# Nanobody replacements against antibiotic biosynthesis monooxygenase

Target, an antibiotic biosynthesis monooxygenase from Alphaproteobacteria: MILERALITVKPGQAEAFKAAFALARPHIEGSKGCRKVEMRPGIENPEDFLLLVWWDMLEDHTVGFRQSDAFTQWRAILGPLFAAPPAVVHHEEPL

Starting nanobody, numbered sequentially: DVQLVESGGGLVQAGGSLRVSCAASGRTSLIYVMGWFRQAPGKEREFVAAIDYYYDNAYYADSVKGRFTISRDSAKNTVYLQMNSLKPEDTAVYYCAAILLGEYSGELTDKDFKYWGQGTQVTVSS

Structure prediction before any mutation:
Amino acid sequence: MILERALITVKPGQAEAFKAAFALARPHIEGSKGCRKVEMRPGIENPEDFLLLVWWDMLEDHTVGFRQSDAFTQWRAILGPLFAAPPAVVHHEEPL
Amino acid sequence: DVQLVESGGGLVQAGGSLRVSCAASGRTSLIYVMGWFRQAPGKEREFVAAIDYYYDNAYYADSVKGRFTISRDSAKNTVYLQMNSLKPEDTAVYYCAAILLGEYSGELTDKDFKYWGQGTQVTVSS
Repeated sequence: MILERALITVKPGQAEAFKAAFALARPHIEGSKGCRKVEMRPGIENPEDFLLLVWWDMLEDHTVGFRQSDAFTQWRAILGPLFAAPPAVVHHEEPL
Repeated sequence: DVQLVESGGGLVQAGGSLRVSCAASGRTSLIYVMGWFRQAPGKEREFVAAIDYYYDNAYYADSVKGRFTISRDSAKNTVYLQMNSLKPEDTAVYYCAAILLGEYSGELTDKDFKYWGQGTQVTVSS
């Protein structure tokens, strides 16, 4: 199991719109093969920054499976217009 | 690895238009962001435009907004920079650059792009 971590900055004034959009987008990623858990955390210091955490069985479930899926097409159509910059995406192994 | 090759540079009159292209080959499925940078003689290389491959959002330096458009053709693994209303200060070597998934730190500076083309010269005459 691996952790996807995405740092997301939304367009100015769009934090509440993003929270609402995530509620619509969430089922698409949660229903994806290998997806175990999804968390979206609003930033404290900068409320227009968001932390997305996704637990995947395997890296390729995210980088190949989800990215090439109809679920991703829906996910990006809902959330993509709200991004001020590309999300900064990295992956982490299991906890020590 | 990813290899990047620019083409389409040349000489153009001020007020004119030019389109440069960047063809990507190799591990193109991992490309996350493609960008254009430029370097004028005696100046630092500067960001011009970028397009993310996940969300197809485009990002521009303030100096080129409204004049330049970045786009891509995923079937050809090619990114384009359409440059309109060109000015003498747009004269530079234009470089194509790429960031792969997992390598993007949240900034669009030249230090954040790992893969670079050889550049194509654009000269705008007054």

All structures and binding effects here are computed predictions, not measurements.

## Val33Asp and Asp52Ile

Do Val33Asp in CDR1 and Asp52Ile in CDR2 improve complementarity with the target?

Result: No, predicted binding worsens greatly. Both original residues rest against target Pro86, and the variant has no reliable bound arrangement. Neither replacement can be blamed individually, and the starting nanobody remains the working design.

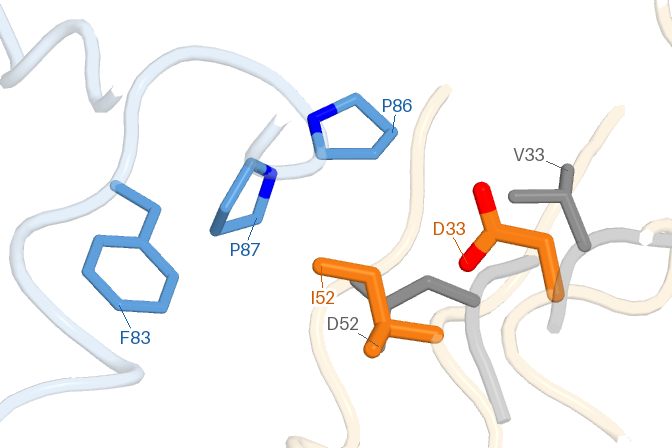
Val33Asp and Asp52Ile near target Phe83, Pro86 and Pro87, with old side chains gray, new ones orange and target residues blue. The close-ups each come from a single predicted structure, whose polar contacts are dashed; some don't hold up in repeat predictions, and the text doesn't count them.

## Ser105Asn

Should I prioritize Ser105Asn in CDR3?

Result: There is no particular reason to; predicted binding is about the same. Either small polar side chain only grazes target Ala88, and serine stays.

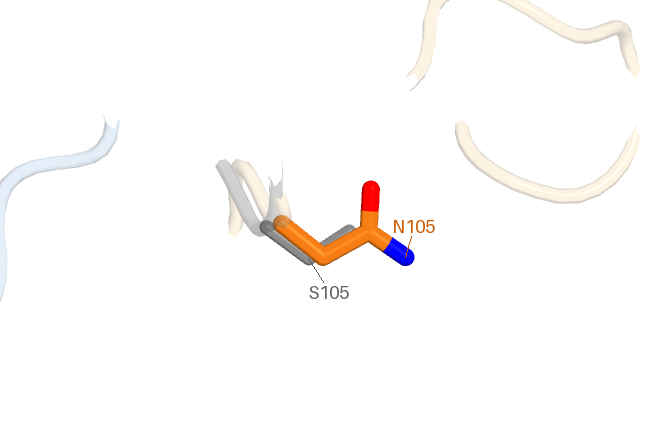
Ser105Asn, with no target residue close enough to draw.

## Tyr32Asp

How does Tyr32Asp in CDR1 affect the bound state?

Result: The modelled complex is destabilised. Tyrosine lies against target Pro87 and hydrogen-bonds to its backbone, while aspartate makes no lasting contact, probably because it is too short. Tyrosine stays.

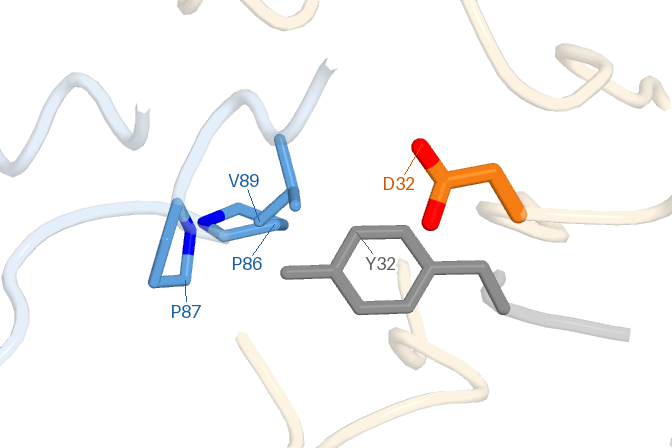
Tyr32Asp near target Pro86, Pro87 and Val89.

## Tyr54Phe and Tyr55Ser

Do Tyr54Phe and Tyr55Ser in CDR2 improve the fit?

Result: No, predicted binding worsens. Tyr55 hydrogen-bonds to target Trp75 and nestles among Trp75, Arg76, Gly80, Phe83 and Pro87, whereas serine reaches only Gly80. The binder's ring at 54 leaves target Arg67 and shifts toward the vacated space, apparently without compensating. Neither replacement is kept.

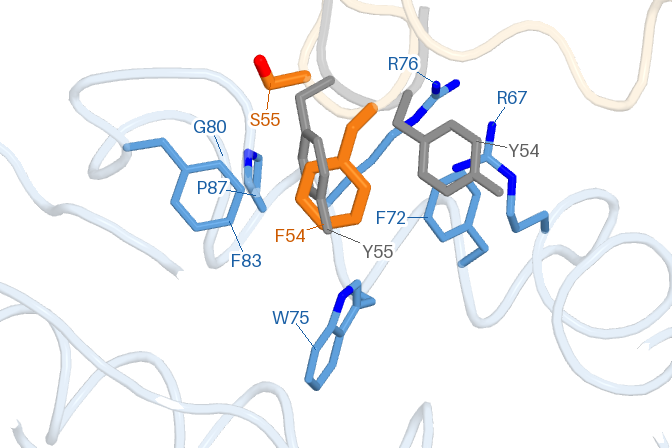
Tyr54Phe and Tyr55Ser near target Arg67, Phe72, Trp75 and Phe83.

## Asp52Thr

Is Asp52Thr in CDR2 worth prioritizing?

Result: No, predicted binding falls sharply. Aspartate sits against target Pro86, but with threonine no dependable complex emerges. That contact alone hardly explains the loss; the carboxylate may help shape the binder's loop. Aspartate stays.

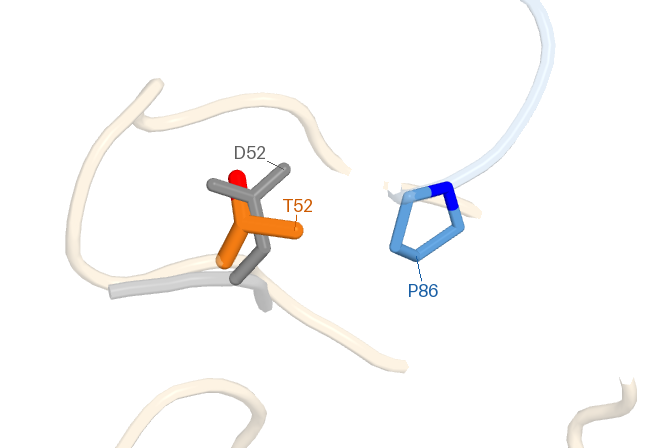
Asp52Thr beside target Pro86.

## Ile31Glu

What is the impact of Ile31Glu in CDR1 on the bound state?

Result: The computed bound state is essentially unaltered. Neither residue steadily touches the target, so the added charge has no evident partner. Isoleucine stays.

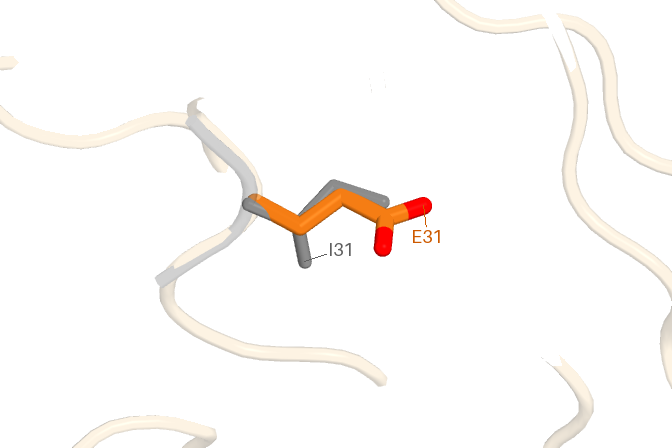
Ile31Glu, with no target residue within drawing range.

## Asp110Pro

Does Asp110Pro in CDR3 improve complementarity?

Result: No, predicted binding is much the same. Neither residue engages the target, and the loop seems to tolerate proline's rigidity. The working design keeps aspartate.

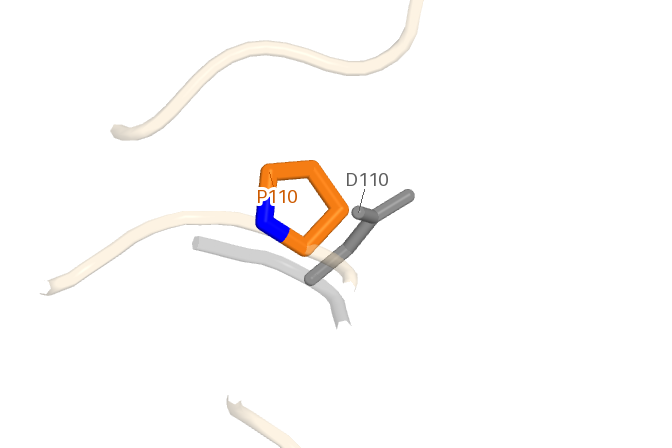
Asp110Pro, with no target residue near enough to show.

## Tyr55Glu

Should I favor Tyr55Glu in CDR2 when choosing binders to make?

Result: No, expected binding falls. Glutamate keeps only the contact with target Gly80, and binder Asp56 loses its salt bridge to target Arg76. Binder Tyr54 takes over the hydrogen bond to target Trp75, but this largely nonpolar site seems to need a ring at 55. Tyrosine stays.

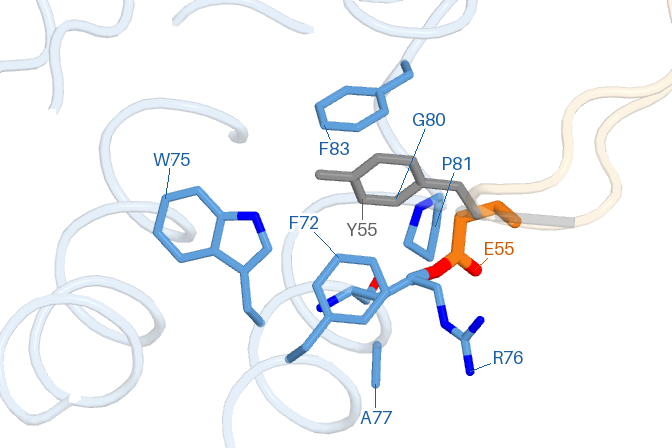
Tyr55Glu near target Trp75, Arg76, Gly80 and Phe83.

## Tyr59Asn

How would you characterise the effect of Tyr59Asn in CDR2?

Result: The modelled complex is strongly destabilised. Tyrosine covers the target's Ala84, Ala85 and Pro86 loop, while the smaller, polar asparagine makes no stable contact. Binder Tyr55 also loses target Trp75, suggesting that the ring at 59 supports neighbouring contacts. Tyrosine stays.

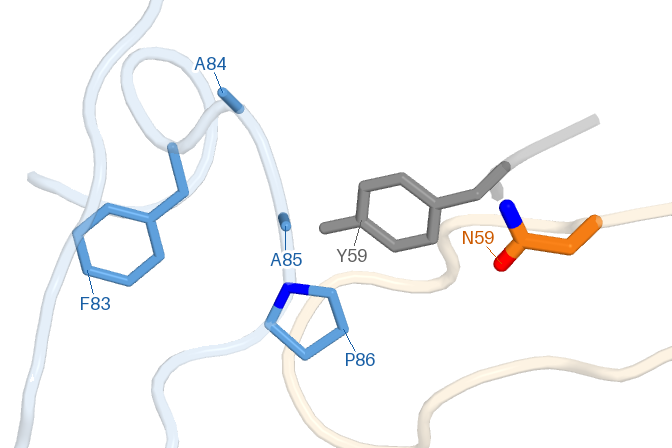
Tyr59Asn near target Phe83, Ala84, Ala85 and Pro86.

## Leu101Phe

Does Leu101Phe in CDR3 make a better match to the target?

Result: No, predicted binding worsens. Leucine touches target Thr63 and Val89; phenylalanine meets target His91 instead, and binder Tyr54 loses its backbone hydrogen bond to target Arg76. The bulkier ring may fit poorly, and it is dropped.

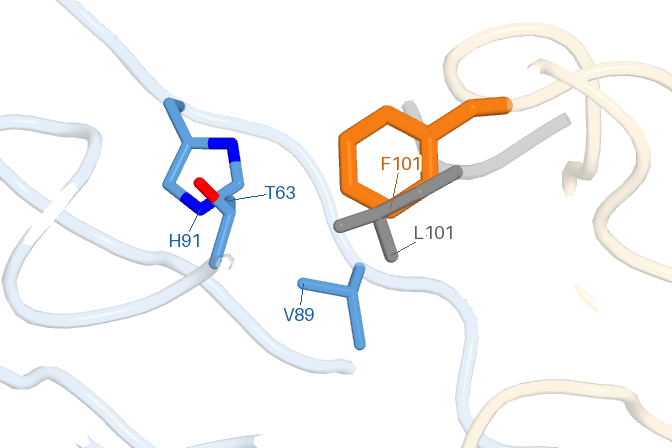
Leu101Phe near target Thr63, Val89 and His91.

## Tyr55His and Asp56Trp

Should Tyr55His and Asp56Trp in CDR2 be a priority?

Result: No, predicted binding drops steeply. The pair removes both the tyrosine lodged against target Trp75 and Phe83 and the charge paired with target Arg76. No trustworthy complex is modelled, their separate effects are unknown, and neither is kept.

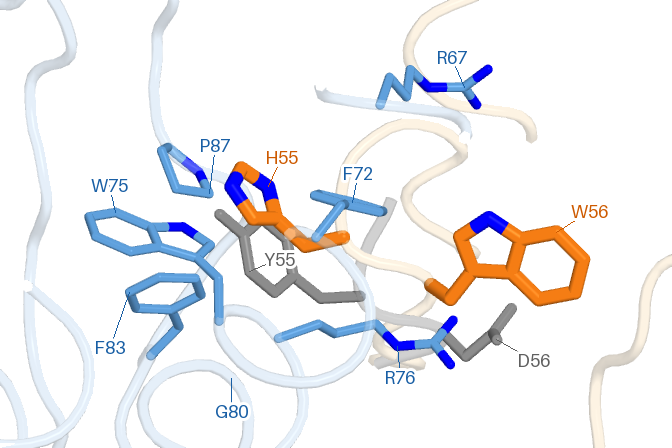
Tyr55His and Asp56Trp near target Trp75, Arg76 and Phe83.

## Leu101Glu

What does Leu101Glu in CDR3 do to the bound state?

Result: The modelled complex is stabilised. Glutamate trades leucine's contacts with target Thr63 and Val89 for a salt bridge to target Arg67. Binder Tyr54 gains a hydrogen bond to that arginine, and binder Tyr32 now touches target Pro86. Charge pairing appears more valuable here than nonpolar contact, and Glu101 joins the working design.

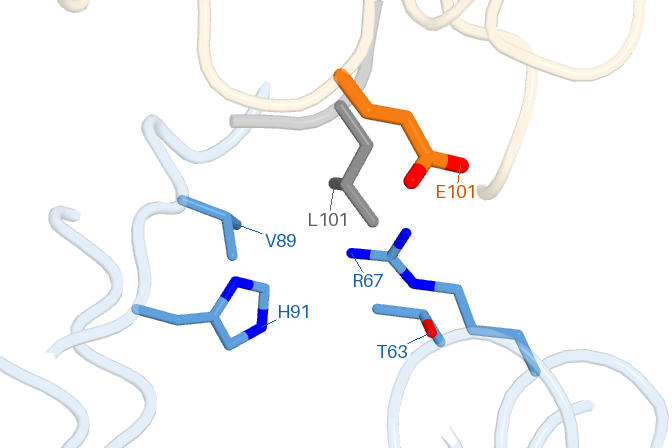
Leu101Glu near target Thr63, Arg67, Val89 and His91.

## Tyr54Phe

Does Tyr54Phe in CDR2 improve complementarity by itself?

Result: No, predicted binding is about unchanged. Removing the hydroxyl costs the hydrogen bond to target Arg67, but the ring still lies against that arginine and the backbone still bonds to target Arg76. The hydroxyl seems dispensable, though tyrosine stays in this trial.

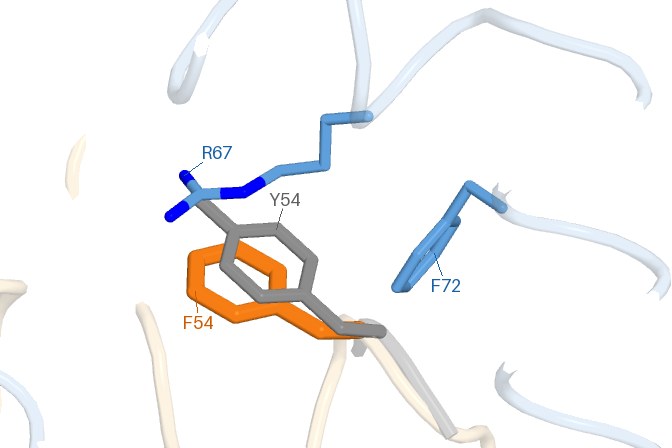
Tyr54Phe beside target Arg67 and Phe72.

## Glu101Tyr and Tyr104Phe

Should I prioritize Glu101Tyr with Tyr104Phe in CDR3?

Result: No, expected binding falls a long way. Tyrosine at 101 forfeits the salt bridge to target Arg67 and only brushes target Val89, while Phe104 preserves the contacts with target Pro86, Pro87 and Ala88. The lost charge pair is the likelier cause, though it is not isolated here. Both replacements are dropped.

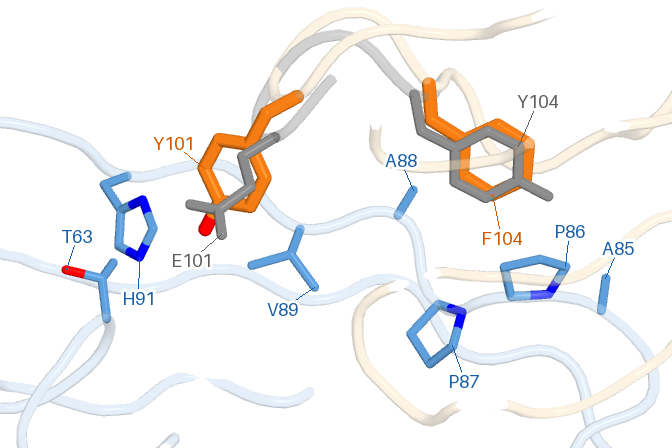
Glu101Tyr and Tyr104Phe near target Pro86, Pro87, Ala88 and Val89.

## Tyr54Phe and Ile99Val

How do Tyr54Phe in CDR2 and Ile99Val in CDR3 together affect the bound state?

Result: The computed bound state is stabilised. Phe54 again keeps its contacts with target Arg67 and Arg76, minus the hydroxyl's hydrogen bond, and neither residue at 99 steadily touches the target. Since Tyr54Phe alone is neutral, the smaller valine probably contributes, alone or in combination, but the contacts do not show how. Both enter the working design.

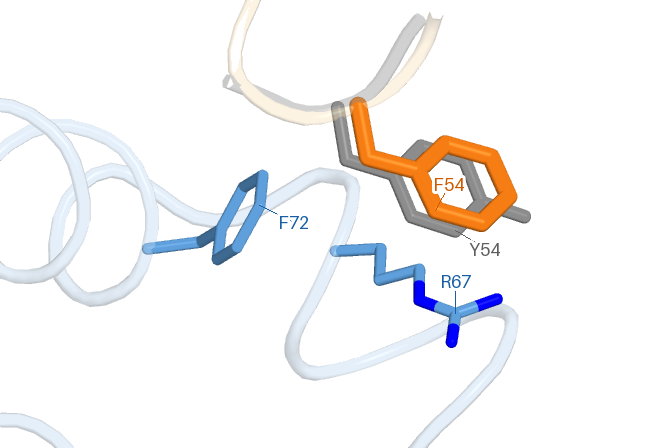
Tyr54Phe next to target Arg67 and Phe72.

## Tyr59Phe and Tyr104Gly

Do Tyr59Phe in CDR2 and Tyr104Gly in CDR3 improve the fit?

Result: No, predicted binding worsens. Phe59 still covers target Ala84 through Pro86 but loses target Phe83. Glycine removes the ring spanning target Pro86 through Ala88, leaving only a faint touch on Ala88. That looks the greater loss, although the effects are not separated. Both tyrosines stay.

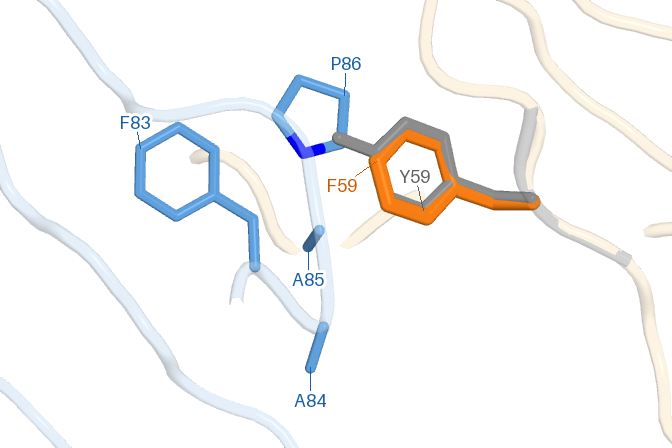
Tyr59Phe near target Phe83, Ala84, Ala85 and Pro86.

## Tyr32His

Does Tyr32His in CDR1 deserve priority?

Result: Yes, predicted binding rises. Histidine keeps the hydrogen bond to the backbone of target Pro87 while giving up tyrosine's contact with target Pro86. Unlike aspartate, it can readily donate that bond, though the contacts do not explain why it beats tyrosine. His32 joins the working design.

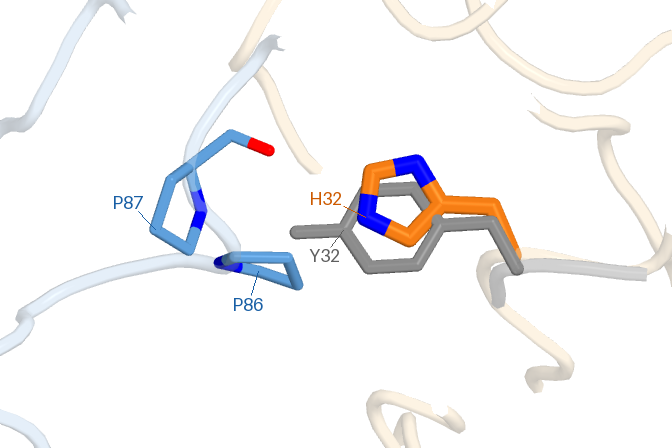
Tyr32His beside target Pro86 and Pro87.

## Ser105Asn

How does Ser105Asn in CDR3 affect the bound state of the current working design?

Result: The modelled bound state is again essentially unaltered. Both residues merely skim target Ala88, so serine stays.

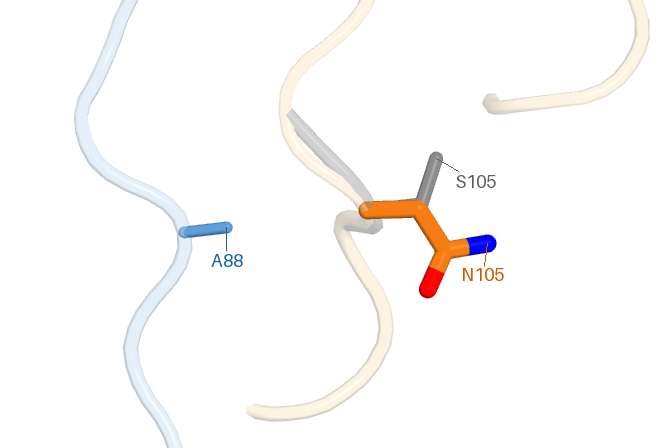
Ser105Asn beside target Ala88.

## Asp52Glu

Does Asp52Glu in CDR2 improve complementarity?

Result: No, predicted binding worsens. Glutamate keeps the charge and still meets target Pro86, but binder Tyr55 loses target Pro87 and binder Tyr59 loses target Phe83. The extra length may displace those rings. Together with the threonine trial, this suggests that both size and charge matter, and aspartate stays.

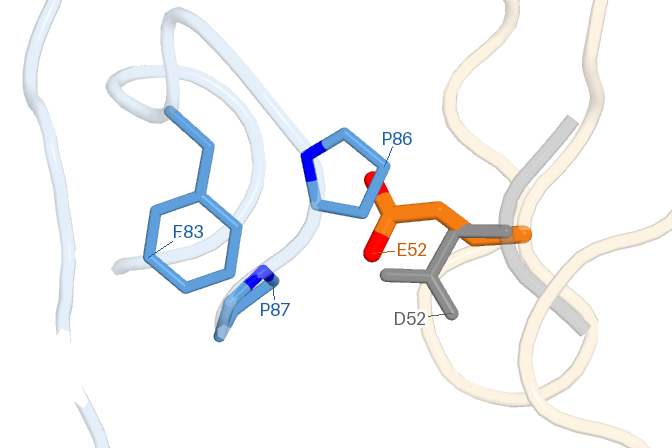
Asp52Glu near target Phe83, Pro86 and Pro87.

## What this target wants from a binder

The best design carries Tyr32His, Tyr54Phe, Ile99Val and Leu101Glu. It has a confidently modelled interface and is predicted to bind far better than the starting nanobody.

Final sequence: DVQLVESGGGLVQAGGSLRVSCAASGRTSLIHVMGWFRQAPGKEREFVAAIDYFYDNAYYADSVKGRFTISRDSAKNTVYLQMNSLKPEDTAVYYCAAVLEGEYSGELTDKDFKYWGQGTQVTVSS

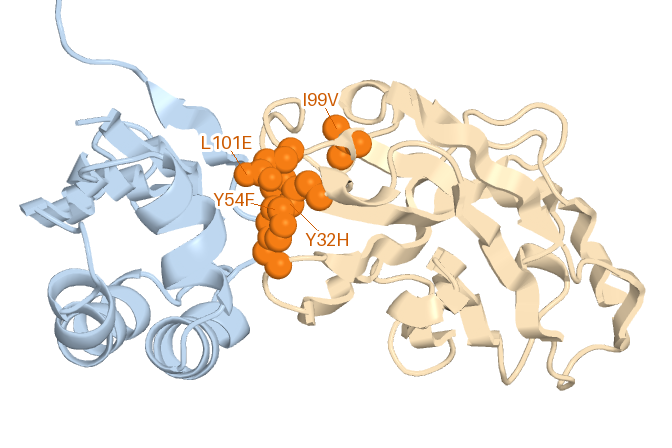
The final complex, with the target pale blue, the binder pale orange and side chains that differ from the start shown as orange spheres.

The predictions favor aromatic rings over the target's nonpolar surface. Binder Tyr55 fills the site around target Trp75 and Phe83, while binder Tyr59 and Tyr104 cover the target's stretch from Phe83 to Ala88. The binder's Val33, Leu108 and short, acidic Asp52 also surround target Pro86.

They also favor well-placed polar partners: binder Glu101 for target Arg67, and a hydrogen-bond donor at binder position 32, preferably histidine, for the backbone of target Pro87. Position 54 suits a ring against target Arg67 but needs no hydroxyl, and Phe54 does best alongside Val99. Binder positions 31, 105 and 110 tolerate the replacements tried, without gain.

The predictions argue against replacing Asp52, putting small or charged residues at 55 or asparagine at 59, removing the ring at 32 or probably 104, and placing an aromatic residue at 101.